# Antibody recognition of a CD59 glycoprotein-like protein

Target, a CD59 glycoprotein-like protein from Euteleosteomorpha: MERCQYSDRYRTMKFLVLSLALALVFTTGSSLNCHRCVSRHAGQSCDLIMESCKPGKDACAAAKFTRAPFGQYQKCMAMSDCEMLKRNSYIEMKCCDGDMCNTF

Starting antibody Fv, heavy and light variable domains: VH: QVQLVQSGAEVKKPGSSVKVSCKASGGNFRHSYVSWVRQAPGQGLEWMGGIIPFIGRTNYAQKFQGRVTITADESTSTAYMELSSLRSEDTAVYYCARGSLYDPTGGWPFDVWGQGTLVTVSS VL: AIRMTQSPSSVSASVGDRVTITCRASQGIEDLLAWYQQKPGRAPKLLISTASTLQSGVPSRFSGGGSGRGFTLTISSLQLEDFATYYCQQLYDLPYTFGQGTKVEIK

Co-folded model of the target and the binder:
């Protein structure tokens, strides 16, 4: 009887540990979130929304073209791509890796 | 190693539409300014419009506004230009060309050109 | 739109000649000008960016100059393979307009 109750408590503890591990995955497994505002045409406004970044997009970007074609955008981006675009002298680029960090 | 390969020549009737493709290989399609430039027989180069593929933003020359649509598909590294309401004066070679947004000097001169697509518009 | 005017429209020249082509913008475009070479039946080829920067693989006999509104392309000693049409393009503002072209022909 004592050994049977020990086995049941051990299975209960395994279930609780498994449930906590699953809960941790749900709370810690989320992707980076960024502001998103991308218009299809120059001069067209867009509403600022949240974008959950796909795998491989590990940065938030905020960019402004200071020459033609002009305009700006905010979106998820690979950090490496963002840093490459930042080298362009006509693109004012912010590259960051905190949630919703890509404000102007 | 960067190449732009365009779809084949087309013969069209007045009033119809044409859609020309431009597939990129080698290099960075999504972080380019991809333009369409046409050349009528014996004439000069005429910029029609362009697109930045990774954001989908387009710009058109006013002469073509309302008749041209430029799109891009990042998954296939392909740009498209569709010209509608064709007239005989739209007979030309249509080029795609690109400039890299990675160029630190700014301005994106067209350093890679497709081979051109002849579009003939005749009755 | 910014108008780009090339001169001359054509030039007849011999191998070894110095050829200068000019391009004038209807407003200031800083140094945001490119030069292209086009041979019959071929796509254009970029020669010079930002008014004076020679592209990799382009012979040193080609040079560009100018800023603001006035620009030049110079071929210091014309070669047989240089007989072509040359175009300037401004990249300062949309639409990215071309000059009308300058045809360099054998005399």
């Amino acid at each position: 009887m004592e050994r049977c109750q020990y086995s049941d408590r051990y299975r209960t503890m395994k279930f609780l540990v498994l449930s906590l591990a699953l809960a941790l995955v749900f709370t810690t497994g989320s992707s980076l979130n960024c502001h998103r505002c991308v218009s299809r045409h120059a001069g067209q406004s867009c509403d600022l929304i949240m974008e959950s970044c796909k795998p491989g997009k590990d940065a938030c970007a905020a960019a402004k073209f200071t020459r033609a074609p002009f305009g700006q955008y905010q979106k998820c981006m690979a950090m490496s791509d963002c840093e490459m675009l930042k080298r362009n002298s006509y693109i004012e680029m912010k590259c960051c890796d905190g949630d919703m960090c890509n404000t102007f | 190693q960067v190449q732009l390969v365009q779809s084949g020549a087309e013969v069209k009737k007045p009033g119809s539409s044409v859609k020309v493709s431009c597939k990129a290989s080698g290099g960075n399609f999504r972080h380019s300014y991809v333009s369409w430039v046409r050349q009528a027989p014996g004439q000069g180069l005429e910029w029609m419009g362009g697109i930045i593929p990774f954001i989908g933003r387009t710009n058109y020359a006013q002469k073509f506004q309302g008749r041209v649509t430029i799109t891009a598909d990042e998954s296939t590294s392909t740009a498209y230009m569709e010209l509608s309401s064709l007239r005989s004066e739209d007979t030309a070679v249509y080029y795609c060309a690109r400039g890299s947004l990675y160029d630190p000097t700014g301005g994106w001169p067209f350093d890679v050109w497709g081979q051109g697509t002849l579009v003939t518009v005749s009755s | 739109a910014i108008r780009m005017t090339q001169s001359p429209s054509s030039v007849s020249a011999s191998v070894g000649d110095r050829v200068t082509i000019t391009c004038r913008a209807s407003q200031g475009i800083e140094d945001l000008l490119a030069w292209y070479q086009q041979k019959p039946g071929r796509a254009p080829k970029l020669l010079i960016s930002t008014a004076s920067t020679l592209q990799s693989g382009v012979p040193s006999r080609f040079s560009g100059g100018g800023s603001g509104r006035g620009f030049t392309l110079t071929i210091s000693s014309l070669q047989l393979e240089d007989f072509a049409t040359y175009y300037c393009q401004q990249l300062y503002d949309l639409p990215y307009t071309f000059g009308q072209g300058t045809k360099v022909e054998i005399k």

The site spanned a helical face (Asp81, Met84, Leu85, Arg87), strands bearing Phe65, Tyr73, Lys75 and Met77, and loops around Arg40, Pro69 and Tyr90. Antibody residues are marked H: (heavy) or L: (light), target residues have no prefix, and numbering is sequential along each chain.

All structures and binding outcomes here were computed, and none was measured. Each mutant was built on and compared with the reference, the best design up to that point.

## 1. H:R57E and H:N59I

In CDR-H2, H:Arg57 hydrogen-bonded to Ser39 and the Gln72 backbone and lay against Arg40 and His41, while H:Asn59 only grazed Ala42 and Pro69. Predicted affinity fell sharply. The antibody shifted, with H:Glu57 forming a salt bridge to Arg36 and H:Ile59 resting on Pro69. Glutamate cannot donate hydrogen bonds to backbone carbonyls as arginine does, a plausible cause, though the edits were not separated.

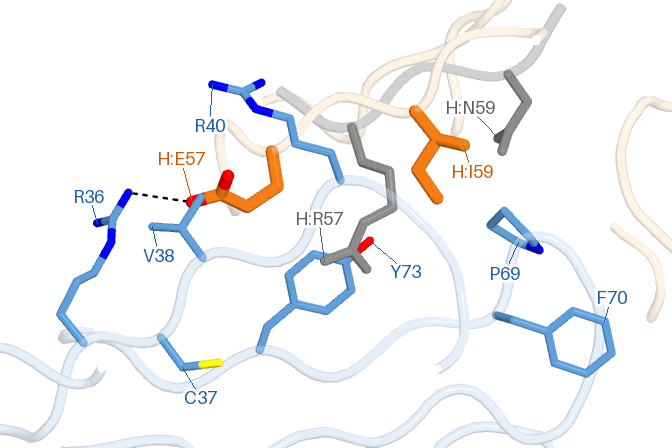
H:R57E and H:N59I near Arg36, Arg40, Pro69 and Tyr73, with old side chains gray, new ones orange and target residues blue. The close-ups each come from a single predicted structure, whose polar contacts are dashed; the discussion ignores those that don't recur across predictions.

## 2. H:G106I

H:Gly106, in CDR-H3, brushed Asn88, Ser89 and Tyr90. With isoleucine there, predicted binding was much weaker. The new side chain packed against Tyr90 and H:Trp108 gained contacts, but H:Leu101 left Leu85 and H:Arg57 lost its bond to the Ser39 backbone. A branched residue may have distorted a turn that relied on glycine's flexibility.

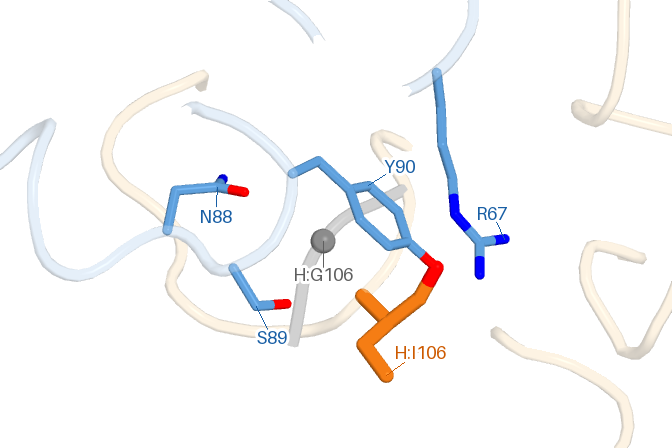
H:G106I beside Asn88, Ser89 and Tyr90.

## 3. H:G56S

H:Gly56 sat in CDR-H2, at the fringe of Arg40. The serine mutant scored above the starting design and became the reference. Serine itself hardly touched Arg40. Elsewhere, H:Tyr33 gained Pro69 and H:Trp108 gained Asn88 and Ile91, while H:His31 left Met77 and H:Arg57 lost one bond to Ser39. The benefit was probably indirect, perhaps through a steadier loop.

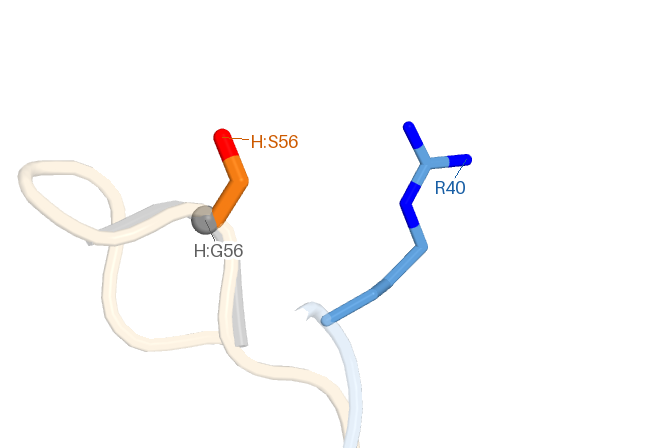
H:G56S next to Arg40.

## 4. L:D31N

L:Asp31, in CDR-L1, had no lasting contact with the target. Replacing it with asparagine left predicted affinity essentially unchanged, and the edit was not kept. The amide also stayed clear of the target, suggesting that this charge mattered little.

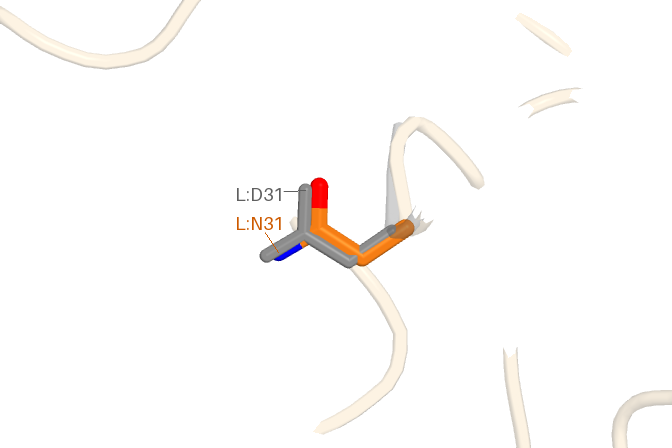
L:D31N, with no target residue near enough to draw.

## 5. H:P53V

H:Pro53 lay within CDR-H2 without steadily touching the target. Valine was predicted to impair binding. It made no contact either, but H:Tyr33, H:Leu101 and H:Trp108 each lost one, while H:Phe54 and H:Arg57 gained some. Proline restricts the backbone and may have held its neighbours in a favourable arrangement.

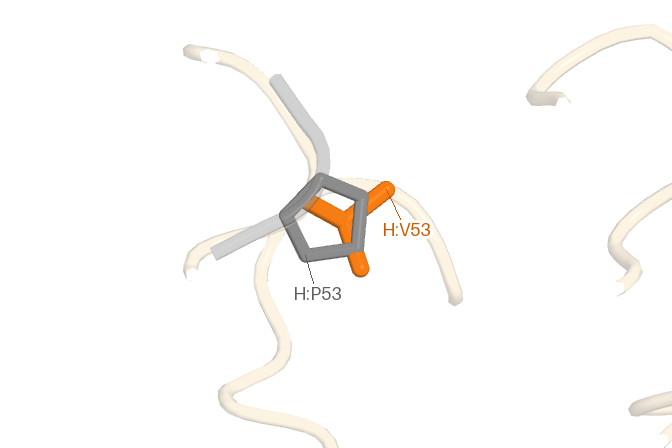
H:P53V, with no target residue within drawing range.

## 6. H:H31F

H:His31, in CDR-H1, rested on Asp81 and Leu85 of the helix. Predicted affinity decreased steeply with phenylalanine. The ring kept both contacts and added Met77, yet H:Tyr33 came off Pro69, H:Leu101 off Leu85 and H:Pro104 off Arg87. In these surroundings, which included H:Phe54, the larger nonpolar ring may have displaced other residues.

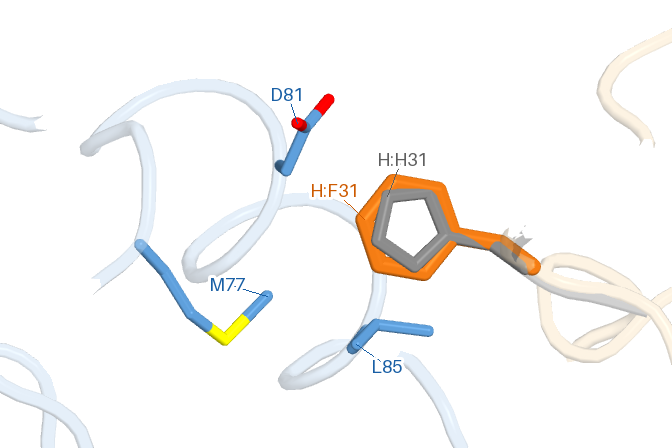
H:H31F against Met77, Asp81 and Leu85.

## 7. H:N59Q

H:Asn59 made only glancing contact with Pro69. The glutamine mutant scored level with the reference and was set aside. Its longer side chain packed on Pro69 and H:Arg57 gained contacts with Ser39 and Arg40, but H:Tyr33 lost Pro69 and H:Trp108 lost Asn88 and Ile91. Gains and losses apparently cancelled.

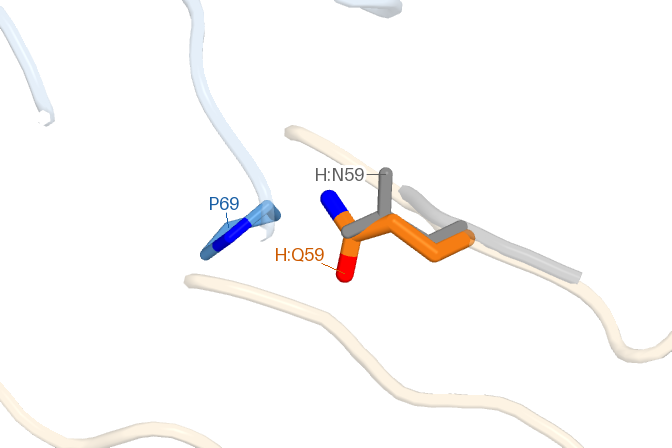
H:N59Q beside Pro69.

## 8. H:T105S and L:Y96R

H:Thr105 skimmed Ser89 and Tyr90, while L:Tyr96, in CDR-L3, packed against Ala68 and hydrogen-bonded to its backbone. Together the edits made predicted binding weaker. H:Ser105 formed a backbone hydrogen bond to Asn88 and L:Tyr92 engaged Arg67 and Ala68, but L:Arg96 scarcely reached Ala68. Losing the tyrosine's fit may have outweighed those gains, although either edit could have been responsible.

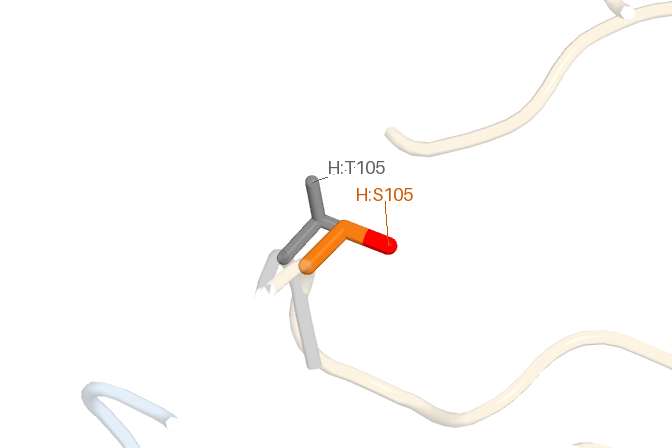
H:T105S, shown without target residues because none was close enough.

## 9. H:L101S and L:L94W

H:Leu101, in CDR-H3, packed against Leu85, and L:Leu94, in CDR-L3, against Ala68 and Pro69. This mutant scored far below the reference. No reliable bound structure emerged, so new contacts could not be read. Serine removed nonpolar surface and tryptophan added bulk, and either might have unsettled the interface.

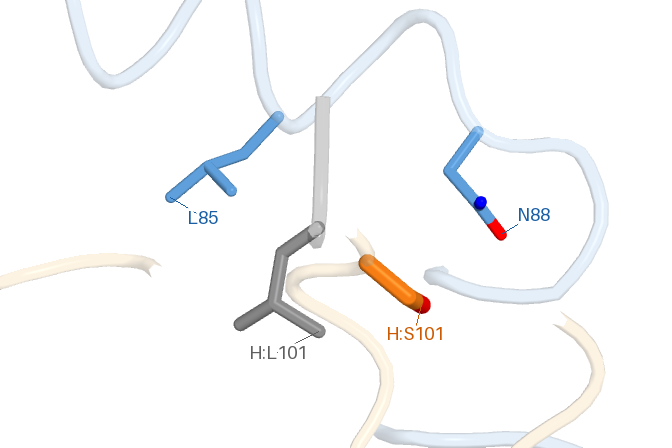
H:L101S overlaid on the reference pose, near Leu85 and Asn88.

## 10. H:Y33G

H:Tyr33, in CDR-H1, lay against Pro69. Cutting it back to glycine was predicted to impair binding severely. The complex could no longer be modelled with confidence. Aromatic rings pack well on proline, and this one may also have supported the surrounding antibody loops.

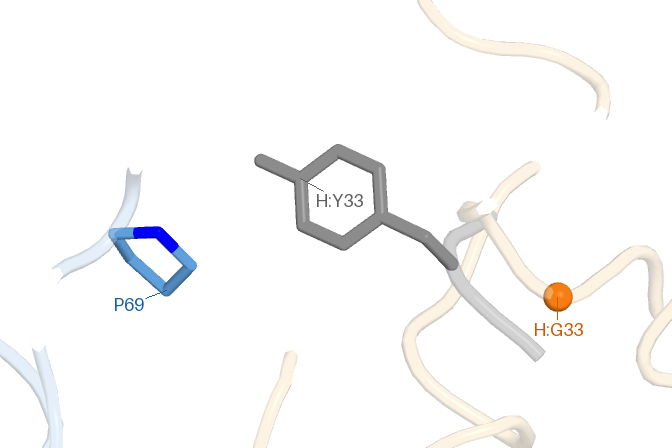
H:Y33G and the target's Pro69.

## 11. H:F54H and H:S100D

H:Phe54 packed on Tyr73, Lys75 and Met77, whereas H:Ser100, in CDR-H3, had no persistent target contact. Predicted affinity rose, and the double mutant became the reference. H:His54 stayed on Tyr73 and hydrogen-bonded to Lys75 through both backbone and side chain. H:His31 regained Met77 and bonded to Asp81, and H:Leu101 moved from Leu85 to Phe65. A polar ring plausibly suited this partly aromatic, partly charged patch, but H:Asp100, though still out of contact, may have contributed.

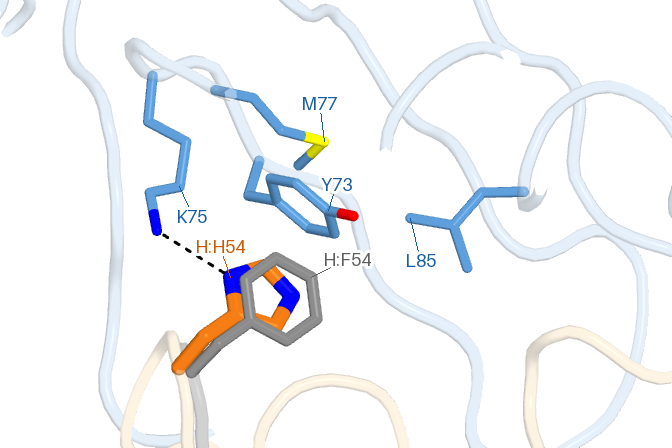
H:F54H among Tyr73, Lys75, Met77 and Leu85.

## 12. H:S56R and H:G107S

H:Ser56 lay at the edge of Arg40, and H:Gly107 at the edge of Tyr90. A large decrease in predicted affinity followed, with no dependable pose to inspect. Arginine could have been repelled by Arg40, or serine could have strained the CDR-H3 turn. The pair did not distinguish these explanations.

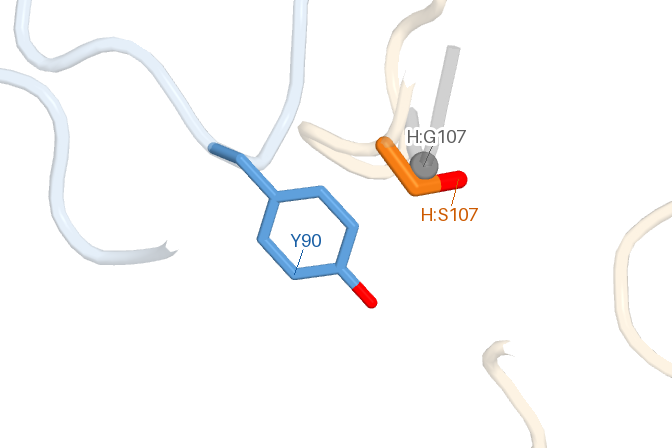
H:G107S superimposed on the reference pose, beside Tyr90.

## 13. L:Y92G

L:Tyr92, in CDR-L3, touched Arg67 and Ala68 only lightly. Predicted binding held steady with glycine, and the reference was retained. L:Gly92 just grazed Ala68 and Phe70. Unlike H:Tyr33, this ring appeared to be dispensable.

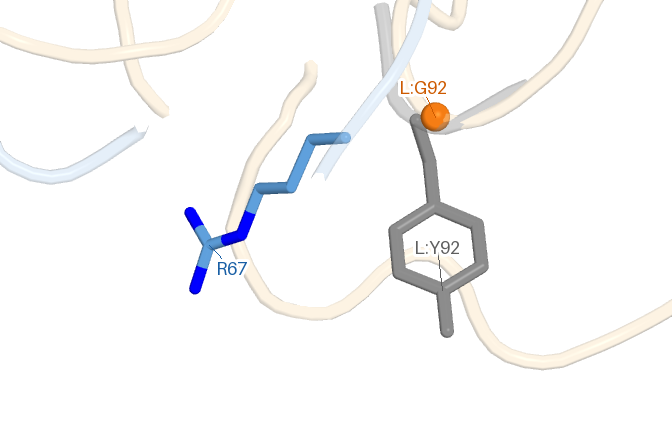
L:Y92G near Arg67.

## 14. H:Y102G and L:L94Y

H:Tyr102 hydrogen-bonded to Asp81 and packed along Asp81, Met84 and Leu85, while L:Leu94 rested on Pro69. The mutant scored below the reference. H:Gly102 barely reached the helix, whereas L:Tyr94 covered both Ala68 and Pro69. H:Tyr33, H:Leu101 and H:Trp108 each lost a contact, and H:His31 and H:Ile52 each gained one. Removing the ring and hydroxyl from the helix seemed the likelier cause, though it was not tested alone.

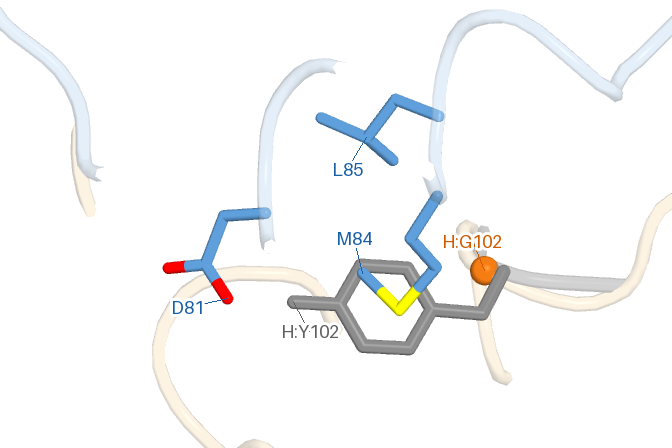
H:Y102G facing Asp81, Met84 and Leu85.

## 15. H:H31F and H:H54D

H:His31 now packed on Met77, Asp81 and Leu85 and hydrogen-bonded to Asp81, while H:His54 engaged Tyr73 and Lys75. Predicted affinity was about the same, and neither edit was carried forward. H:Phe31 kept the packing without the hydrogen bond, H:Asp54 formed a salt bridge with Lys75, and H:Ile55 also reached that lysine. Since H:H31F was costly in mutant 6, its effect appeared to depend on context. The salt bridge may have compensated, or a smaller residue at H:54 may have left more room.

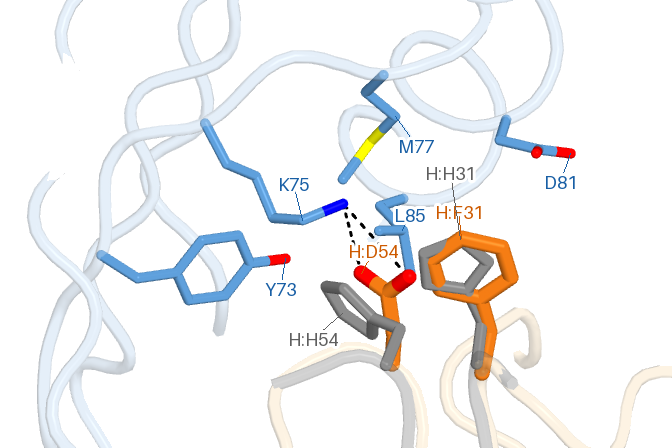
H:H31F and H:H54D with Tyr73, Lys75, Met77, Asp81 and Leu85.

## 16. H:L101S

In this reference, H:Leu101 packed against Phe65. Serine alone made predicted binding far weaker, and no trustworthy pose remained. A small polar side chain probably left a nonpolar patch uncovered. This edit might therefore have sufficed to explain mutant 9, although the background differed.

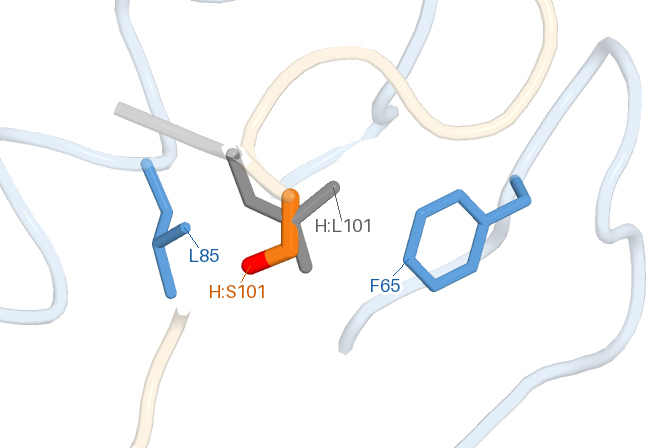
H:L101S placed on the reference pose, near Phe65 and Leu85.

## 17. H:L101Y

The same leucine, seated on Phe65, was exchanged for tyrosine. Predicted affinity fell drastically, and the binding mode became uncertain. With both a smaller and a larger polar replacement faring badly, the space seemed to need a nonpolar side chain of about leucine's size and shape.

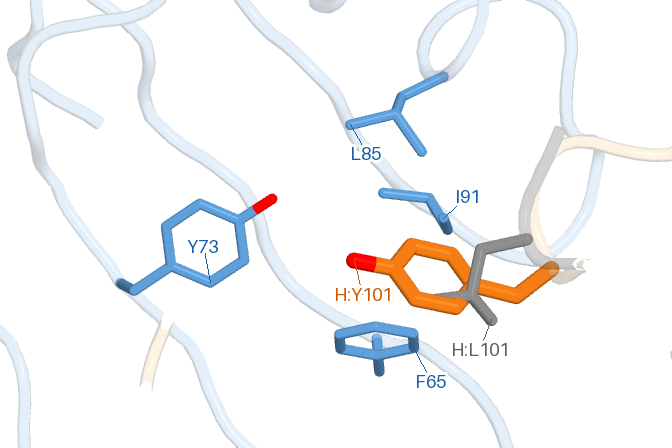
H:L101Y laid over the reference pose, among Phe65, Tyr73, Leu85 and Ile91.

## The best design and what the target favoured

Mutant 11, carrying H:G56S, H:F54H and H:S100D, was the best overall. Its interface was modelled with confidence, and its predicted binding was much stronger than that of the starting design.

Final sequence: VH: QVQLVQSGAEVKKPGSSVKVSCKASGGNFRHSYVSWVRQAPGQGLEWMGGIIPHISRTNYAQKFQGRVTITADESTSTAYMELSSLRSEDTAVYYCARGDLYDPTGGWPFDVWGQGTLVTVSS VL: AIRMTQSPSSVSASVGDRVTITCRASQGIEDLLAWYQQKPGRAPKLLISTASTLQSGVPSRFSGGGSGRGFTLTISSLQLEDFATYYCQQLYDLPYTFGQGTKVEIK

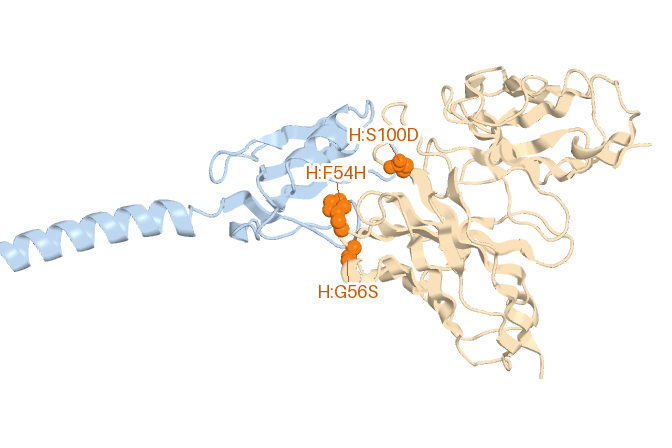
The whole final complex, with the target pale blue, the antibody pale orange and side chains changed from the start as orange spheres.

The predictions favoured a closely fitted nonpolar centre, most clearly leucine at H:101 against Phe65 and tyrosine at H:33 against Pro69. H:Trp108, never edited, bridged Phe65, Pro69 and Tyr90. Around that centre they favoured side chains that combined packing with hydrogen bonding: H:His31 and H:Tyr102 at Asp81, H:His54 at Lys75, and H:Arg57 at Ser39 and Gln72. L:Tyr96 on Ala68 also seemed worth keeping. Support for these polar positions came mostly from paired edits and was less certain.

Loop shape appeared to matter as well, with proline preferred at H:53, serine at H:56 and glycine at H:106. L:31, L:92 and H:59 tolerated the single edits tried. The predictions argued against serine or tyrosine at H:101, stripping the ring from H:33, adding bulk at H:106, placing phenylalanine at H:31 alongside H:Phe54 and, more tentatively, reversing the charge at H:57. A new contact was of little value when it came at the expense of established ones.